Designing a nanobody against a MarR-type protein from Bacillales

The target is a MarR-type helix-turn-helix protein from Bacillales, part of a family of bacterial transcriptional regulators.

Target sequence: MDKIPSKEDYQELAEFRYRLRKFLHFSELAATEVGITPHQHQLLLSIAGFPDREWMTPTEIAERLQIRHHSALGLIQRCEKINLVRRFDNPSDRRSVCVELTKTGQEILERLTIRHQSELRRLGLSHRNFMVKDIIGTTDSSV

Starting nanobody: DVQLVESGGGLVQPGGSLRLSCAASESLDDLGAMAWYRQGPGEQRELVAVILRRGTTIYADSVKGRFTISRDNAKNMVYLLMSNLRPEDTAVYYCNRRRDQPWGQGTQVTVSS

Predicted complex (target, then binder):
Amino acid sequence: MDKIPSKEDYQELAEFRYRLRKFLHFSELAATEVGITPHQHQLLLSIAGFPDREWMTPTEIAERLQIRHHSALGLIQRCEKINLVRRFDNPSDRRSVCVELTKTGQEILERLTIRHQSELRRLGLSHRNFMVKDIIGTTDSSV
Amino acid sequence: DVQLVESGGGLVQPGGSLRLSCAASESLDDLGAMAWYRQGPGEQRELVAVILRRGTTIYADSVKGRFTISRDNAKNMVYLLMSNLRPEDTAVYYCNRRRDQPWGQGTQVTVSS
């Protein structure tokens, strides 16, 4: 029989959800201050954080961002137009182009990542204190 | 507006080596990933190798282990070192960012005894 949630259980979950909302609000403002949207920030972070590679395909981007393929294509195009990413041809996959960060995209992402890591620590949501690491055995440096 | 000029082609015997050069008119940091393509007699142009902005390389299976792509951002140069050359490597070699961008004149590589 599962335990009935205690007052402390509700308090812990509510506080976590409150801090998460504060972090997401911070993230939206930070992206706006550097002239990009939250989705554009997520694209840059996804490419930089993709396991064992420095590039992604539109299909992989769509999966990682949980958006439709056509939405991923539009996002990539908008990011390329403002010089955040570049598409390139892959010898191993003639059907799809690949996407890497530009120097500008990398620099913007670095600035945002430093600020996000600091805010995660301030809010008590750093990956060291985040319960997700106990489940998967690895931690992300940012959210 | 970007000018890419290929050079270093020539006639070489099977098993030989050759280094191709690609001079860019703009900073390679601004251009991003750079690639070598080739077009053999009567064939479609094919992608041979790509080097990403940060130096990661990807090769076509037909040249993997024999060809090395590199970049020198300070000199705005991209290179293709071709080793253990075979007659089927005979082609005009082109440097470009992506196949939908304008093409240069290319440089001829002929592998023949």

The site covers the target's strand residues Arg86 to Asp89, Glu100 and Leu101, flanked by loops (Glu54, Trp55, Asn90 to Ser92, Thr102) and a helix (Lys103, Gln106, Glu107). Numbering runs sequentially along each chain and follows no antibody scheme. Every structure and effect here is computed, and none is measured.

Each candidate makes replacements in the nanobody and is compared with the incumbent, the best design so far.

1. What does Tyr59Val/Arg99Tyr do? Predicted affinity is essentially unchanged, and the starting design stays. In CDR3, Tyr99 keeps a backbone hydrogen bond to the target's Asp89 but gives up arginine's salt bridge and packing there, which suggests that this charge pair is dispensable. Position 59 in CDR2 only grazes the target's Pro91 and Ser92 with either side chain.

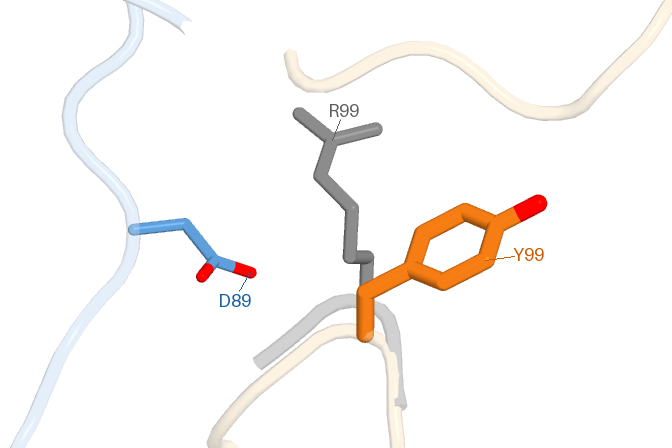
Arg99Tyr beside the target's Asp89, with the old side chain gray, the new one orange and target residues blue, as in all the close-ups. These views use one predicted model apiece and draw its polar contacts as dashes; the text follows the consensus of the predictions, so the two can differ.

2. How does Thr56Ser/Arg98Gly fare? It brings a predicted gain and becomes the incumbent, carrying both replacements forward. Ser56 in CDR2 preserves the hydrogen bond to the target's Glu54. In CDR3, glycine surrenders Arg98's salt bridge to the target's Glu80 and its packing on Arg87 and Phe88, but also removes a positive charge near Arg87. The binder's Arg97 now packs and forms a backbone hydrogen bond with the target's Arg86, while Tyr37 and Arg99 lose hydrogen bonds to Asp89. A better-seated CDR3 may explain the gain, though neither replacement is tested alone.

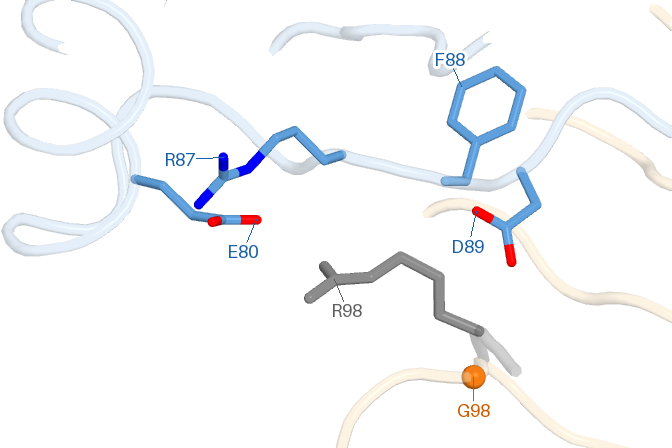
Arg98Gly with the target's Glu80, Arg87, Phe88 and Asp89.

3. What follows from Leu31Met/Arg53Ser/Arg54Lys? The candidate scores below the incumbent. Ser53 in CDR2 hydrogen-bonds to the target's Glu100, but lacks arginine's reach to the Leu101 backbone, Thr102 and Lys103. The binder's Arg97 also lets go of the target's Arg86. Met31 in CDR1 and Lys54 in CDR2 make much the same contacts as before, so the shorter side chain at 53 is a plausible cause.

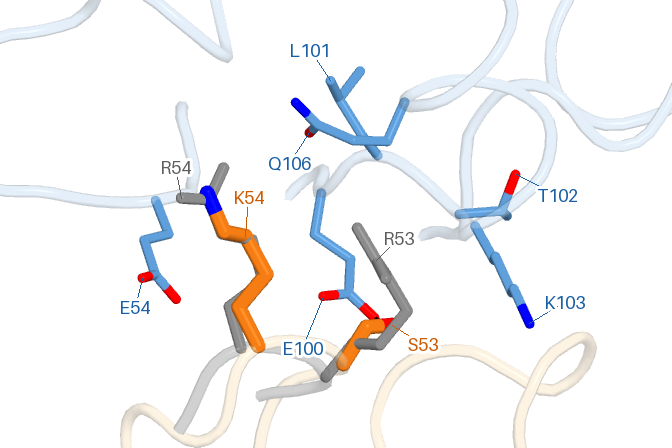
Arg53Ser/Arg54Lys with the target's Glu54, Glu100 to Lys103 and Gln106.

4. What is the effect of Arg54Tyr/Ile58Phe? There is a large predicted loss, with no reliable placement of the nanobody. In the incumbent, Arg54 lies against the target's Glu54, and Ile58 of CDR2 nestles against Trp55, Phe88 and Pro91. A rigid ring may not fit this hydrophobic patch, although the two replacements cannot be separated here.

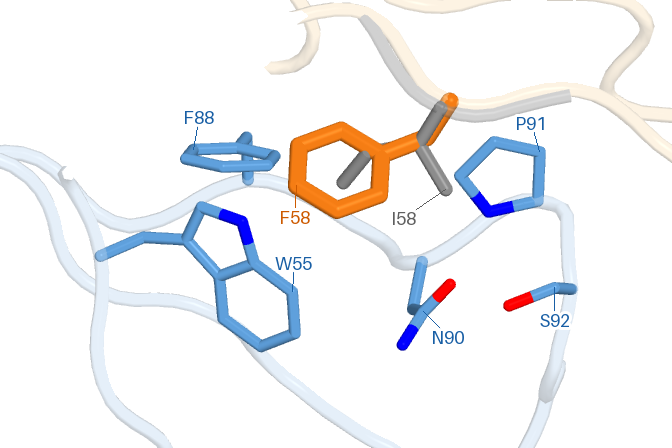
Ile58Phe laid onto the incumbent's pose, with the target's Trp55, Phe88 and Asn90 to Ser92.

5. Where does Leu52Phe/Ser56Arg/Tyr59Phe lead? Predicted affinity is much lower. Leu52 in CDR2 touches the target's Glu54, Trp55, Phe88 and Glu100, whereas Phe52 keeps only Trp55 and adds Cys98. Arg56 bonds to the target's Asp52 backbone instead of Glu54, and Phe59 stays peripheral. The binder's Arg53 moves its backbone hydrogen bond from the target's Glu100 to Glu54, suggesting that the added bulk displaces CDR2.

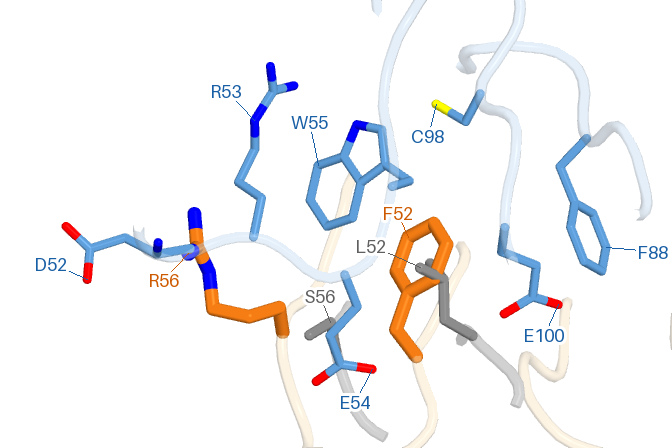
Leu52Phe/Ser56Arg with target residues including Asp52, Glu54, Trp55, Phe88, Cys98 and Glu100.

6. How does Arg54His/Ile58Tyr/Arg97Ile compare? It underperforms badly in silico, and its binding position is uncertain. The replacements alter the incumbent's contacts with the target's Glu54, its hydrophobic patch and Arg86 all at once. An aromatic ring at 58 again accompanies a large loss, but the other two replacements could contribute.

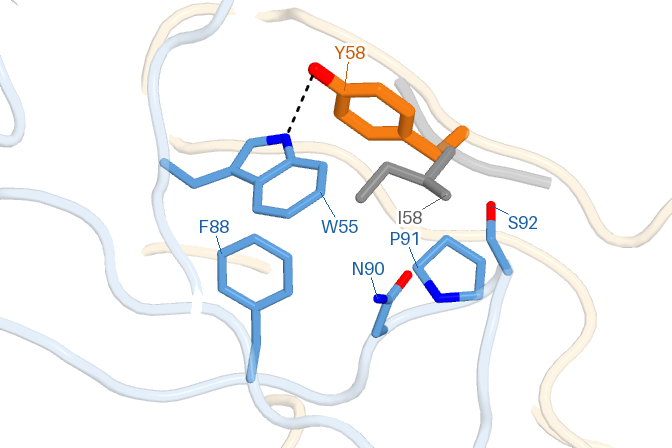
Ile58Tyr with the target's Trp55, Phe88 and Asn90 to Ser92.

7. What happens with Gly32His/Leu52Trp/Arg99Gln? The predicted effect is strongly negative, and no convincing complex emerges. Gly32 in CDR1 sits at the edge of the target's Glu100, which Leu52 also touches, so enlarging both could crowd the strand. Any benefit from removing the binder's positive charge at 99, near the target's Arg87, is hidden.

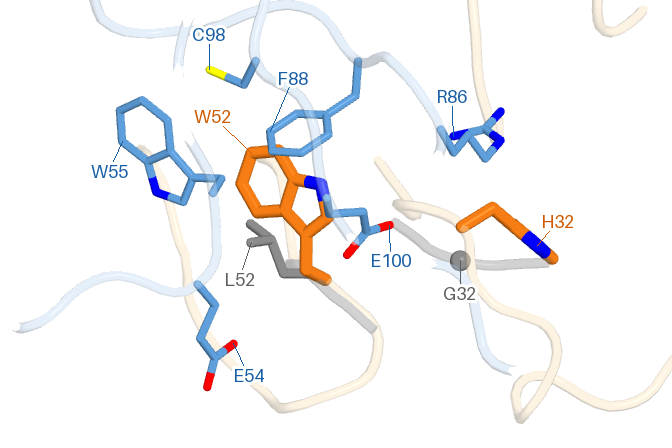
Leu52Trp/Gly32His laid onto the incumbent's pose, with the target's Glu54, Trp55, Arg86, Phe88, Cys98 and Glu100.

8. What does Asp29Asn/Arg53Met change? This candidate scores far below the incumbent. Neutral Asn29 in CDR1 cannot keep aspartate's salt bridge to the target's Lys103. Met53 retains the backbone bond to the target's Glu100 and the packing on Thr102 and Lys103, but has no side-chain donor for the Leu101 backbone. The binder's Arg97 also leaves the target's Arg86. Length alone may be insufficient at 53, though the cost could be shared.

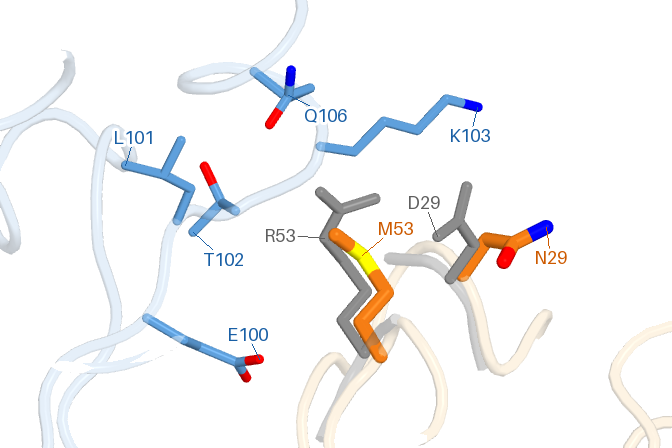
Arg53Met/Asp29Asn with the target's Glu100 to Lys103 and Gln106.

9. How does Asp29Glu/Leu31Phe/Tyr59Leu perform? The result is a predicted loss. Glu29 keeps the salt bridge to the target's Lys103 but no longer packs against it. Phe31 gains a backbone hydrogen bond to the target's Arg86, and Leu59 remains at the margin. These modest shifts do not clearly explain the outcome.

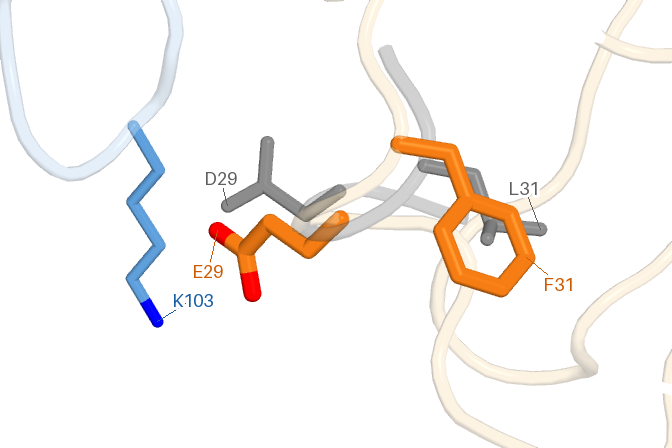
Asp29Glu/Leu31Phe with the target's Lys103.

10. What comes of Asp29Arg/Leu52Trp/Ile58Met? Predicted affinity is far lower. Arg29 brings a like charge toward the target's Lys103 and makes no lasting contact, while the binder's Asp30 takes over the salt bridge. Trp52 and Met58 both lose the target's Phe88, and the binder's Arg53 loses Glu100, Leu101 and Thr102. As with Phe52, a large ring appears to push CDR2 off the strands.

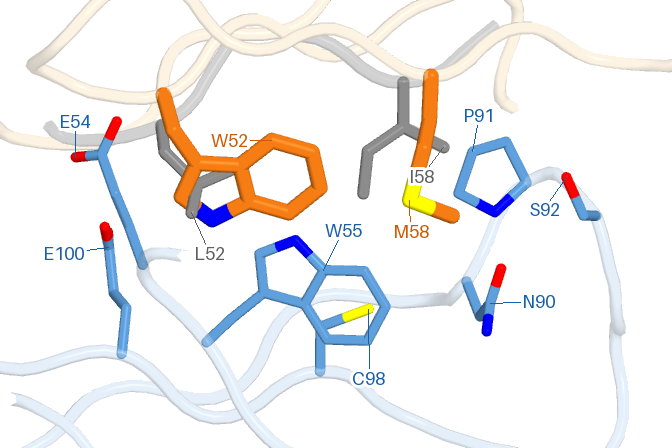
Leu52Trp/Ile58Met with target residues including Glu54, Trp55, Pro91, Cys98 and Glu100.

11. What does Arg54Lys/Arg99Leu bring? It underperforms the incumbent in silico. Lys54 still lies against the target's Glu54, and Leu99 removes a like charge near Arg87 while making only faint contact. The binder's Arg97 stops packing on the target's Arg86, and the Lys103 salt bridge passes from Asp29 to Asp30. Relieving repulsion is apparently not enough to improve this pair.

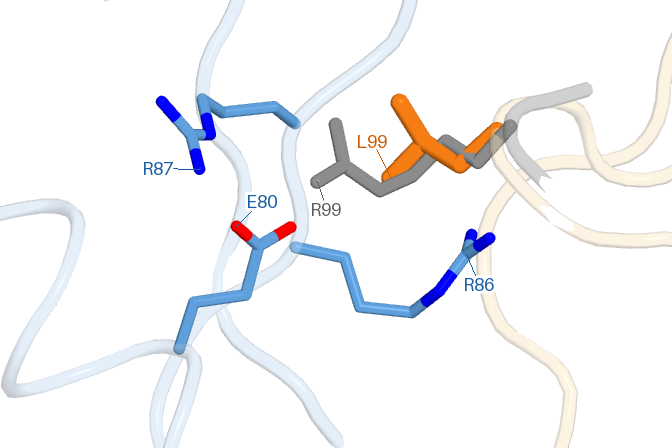
Arg99Leu with the target's Glu80, Arg86 and Arg87.

12. How does Arg54Tyr/Tyr59Gln turn out? The predicted effect is negative. Tyr54 adds packing on the target's Gln106 and a backbone hydrogen bond to Glu54, while Gln59 hardly engages. The backbones of the binder's Arg53 and Gly55 also bond to the target's Glu54, but Arg53 loses Glu100 and Thr102. The new bonds seem to be poor compensation for that strand contact.

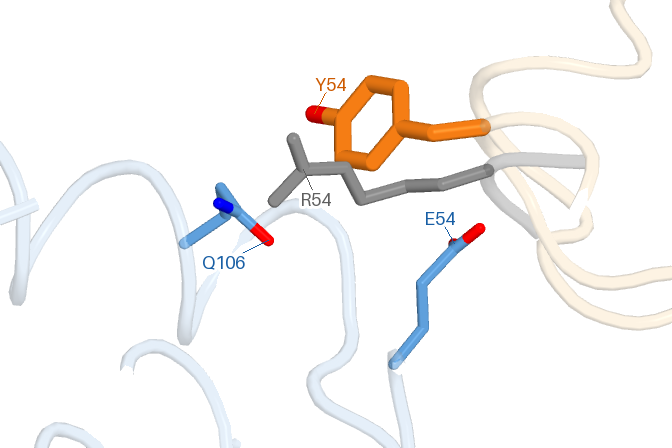
Arg54Tyr with the target's Glu54 and Gln106.

13. What results from Arg54Asn/Tyr59Trp? A large predicted loss follows. Asn54 still touches the target's Glu54, now without a complementary charge, and Trp59 only skims Pro91 and Ser92. The larger changes lie elsewhere in CDR2: Leu52 loses the target's Glu100, Arg53 its bond to Leu101, and Ser56 its bond to Glu54. Either replacement might be unsettling the loop.

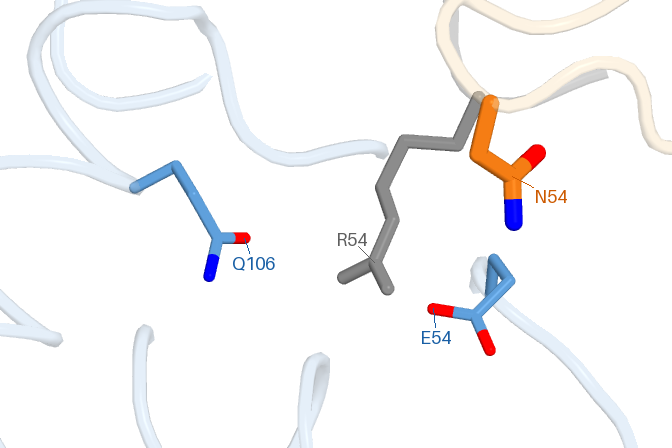
Arg54Asn with the target's Glu54 and Gln106.

14. What about Leu52Tyr/Arg97Val/Gly98Tyr? The candidate scores well below the incumbent and has no dependable pose. It puts another ring at 52, replaces the arginine that packs on the target's Arg86, and adds bulk where glycine sat beside the strand. Crowding is plausible, but cannot be pinned on one replacement.

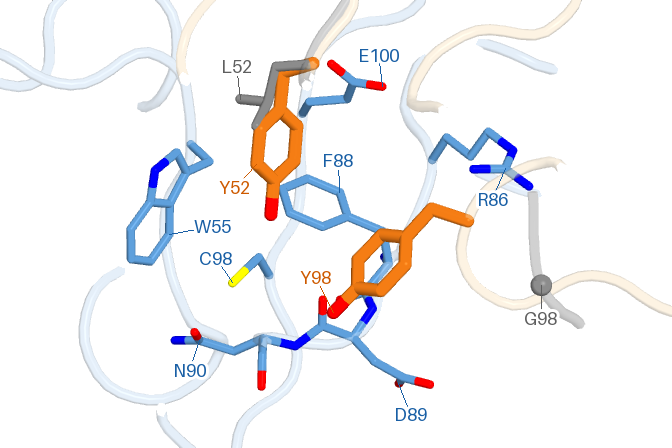
Leu52Tyr/Gly98Tyr laid onto the incumbent's pose, with target residues including Trp55, Arg86, Phe88, Asp89 and Glu100.

15. What does Asp29Glu/Tyr59His do? The predicted effect is neutral, and the incumbent stays. This time Glu29 only brushes the target's Lys103, while His59 gains a backbone hydrogen bond to Ser92. The two changes may offset each other, or both may matter little.

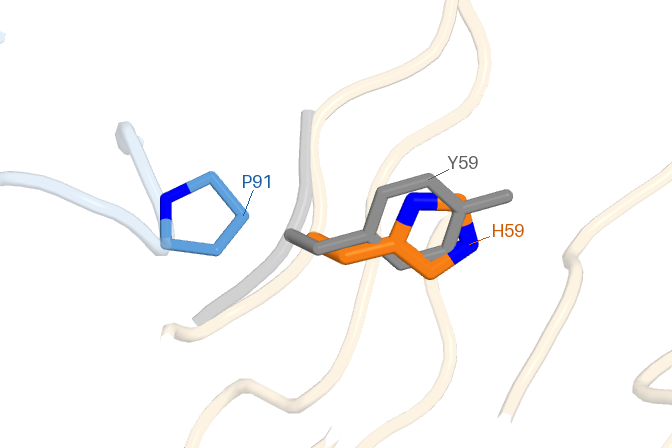
Tyr59His with the target's Pro91.

16. How does Leu52Arg/Arg54Tyr fare? It underperforms by a wide margin in silico, without a trustworthy binding position. Despite the target's nearby Glu54 and Glu100, a long, charged side chain probably fits poorly where Leu52 meets Trp55 and Phe88. Tyr54 accompanied a smaller loss in candidate 12, which points toward Arg52 as an added cost.

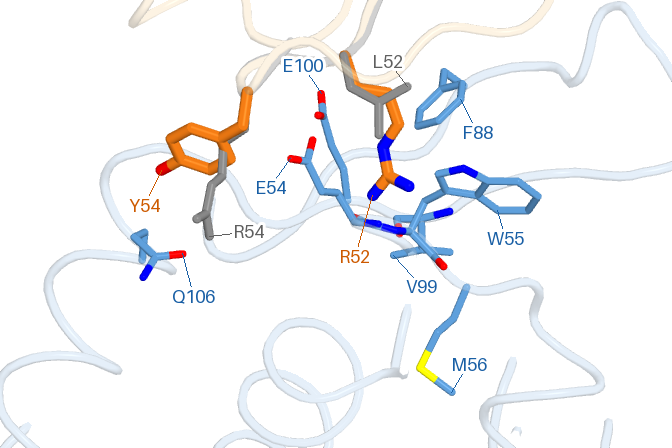
Leu52Arg/Arg54Tyr laid onto the incumbent's pose, with target residues including Glu54, Trp55, Phe88, Glu100 and Gln106.

17. What follows from Asp30Tyr/Leu52Pro/Tyr59Leu? It outperforms the incumbent in silico and takes its place with all three replacements. Tyr30 in CDR1 packs on the target's Lys103, which aspartate hardly reached. Compact Pro52 keeps the target's Trp55 and Phe88, gives up Glu54 and Glu100, and may stiffen CDR2. The binder's Arg53 gains a hydrogen bond to the target's Gln106, while Ser56 loses its bond to Glu54. Leu59 stays peripheral, so positions 30 and 52 are the likelier contributors, though neither is isolated.

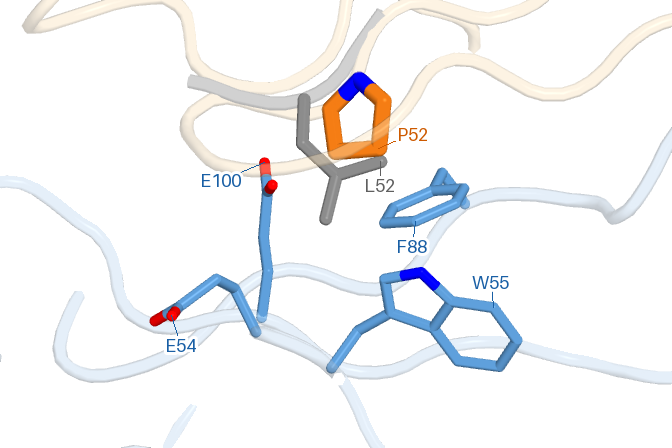
Leu52Pro with the target's Glu54, Trp55, Phe88 and Glu100.

Candidate 17 is the best design overall, carrying Asp30Tyr/Leu52Pro/Thr56Ser/Tyr59Leu/Arg98Gly. It scores far above the starting nanobody, and its interface is modelled with confidence.

Final nanobody: DVQLVESGGGLVQPGGSLRLSCAASESLDYLGAMAWYRQGPGEQRELVAVIPRRGSTILADSVKGRFTISRDNAKNMVYLLMSNLRPEDTAVYYCNRGRDQPWGQGTQVTVSS

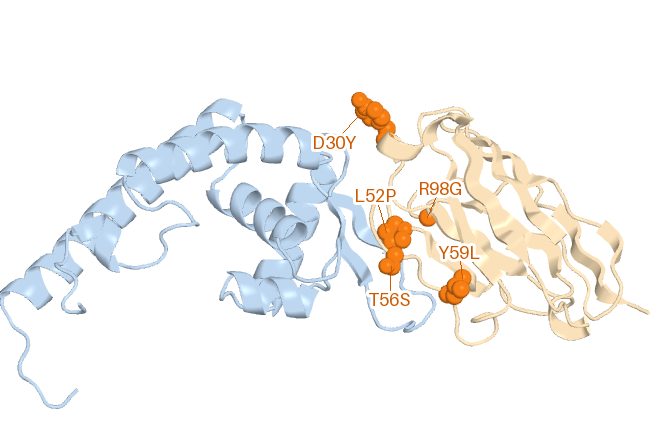
The final complex, with the target pale blue, the binder pale orange and side chains that differ from the start as orange spheres.

What does this target want from a binder? The predictions favor compact, nonpolar side chains over its Trp55, Phe88 and Pro91, supplied by the binder's Ala33, Leu47, Val50, Pro52, Ile58 and Ala60. Proline or leucine suits 52, and isoleucine suits 58. Every candidate with an aromatic residue at either position, arginine at 52 or methionine at 58 shows a large predicted loss.

Around this core, the predictions favor backbone hydrogen bonds to the target's strands: from Ala33 and Arg53 to Glu100, and from Arg97 and Gly98 to Arg86. Arginine at 53 offers both length and hydrogen-bond donors toward the target's helix, and arginine is also favored at 54, beside the target's Glu54. The target's Lys103 is best met by an acidic residue at 29 and tyrosine packing from 30. Position 59 contributes little direct contact.

The predictions argue against crowding the strands or trading the Glu100 backbone bond for new bonds to the target's Glu54. Because all replacements are tested in groups, these single-position preferences remain inferences.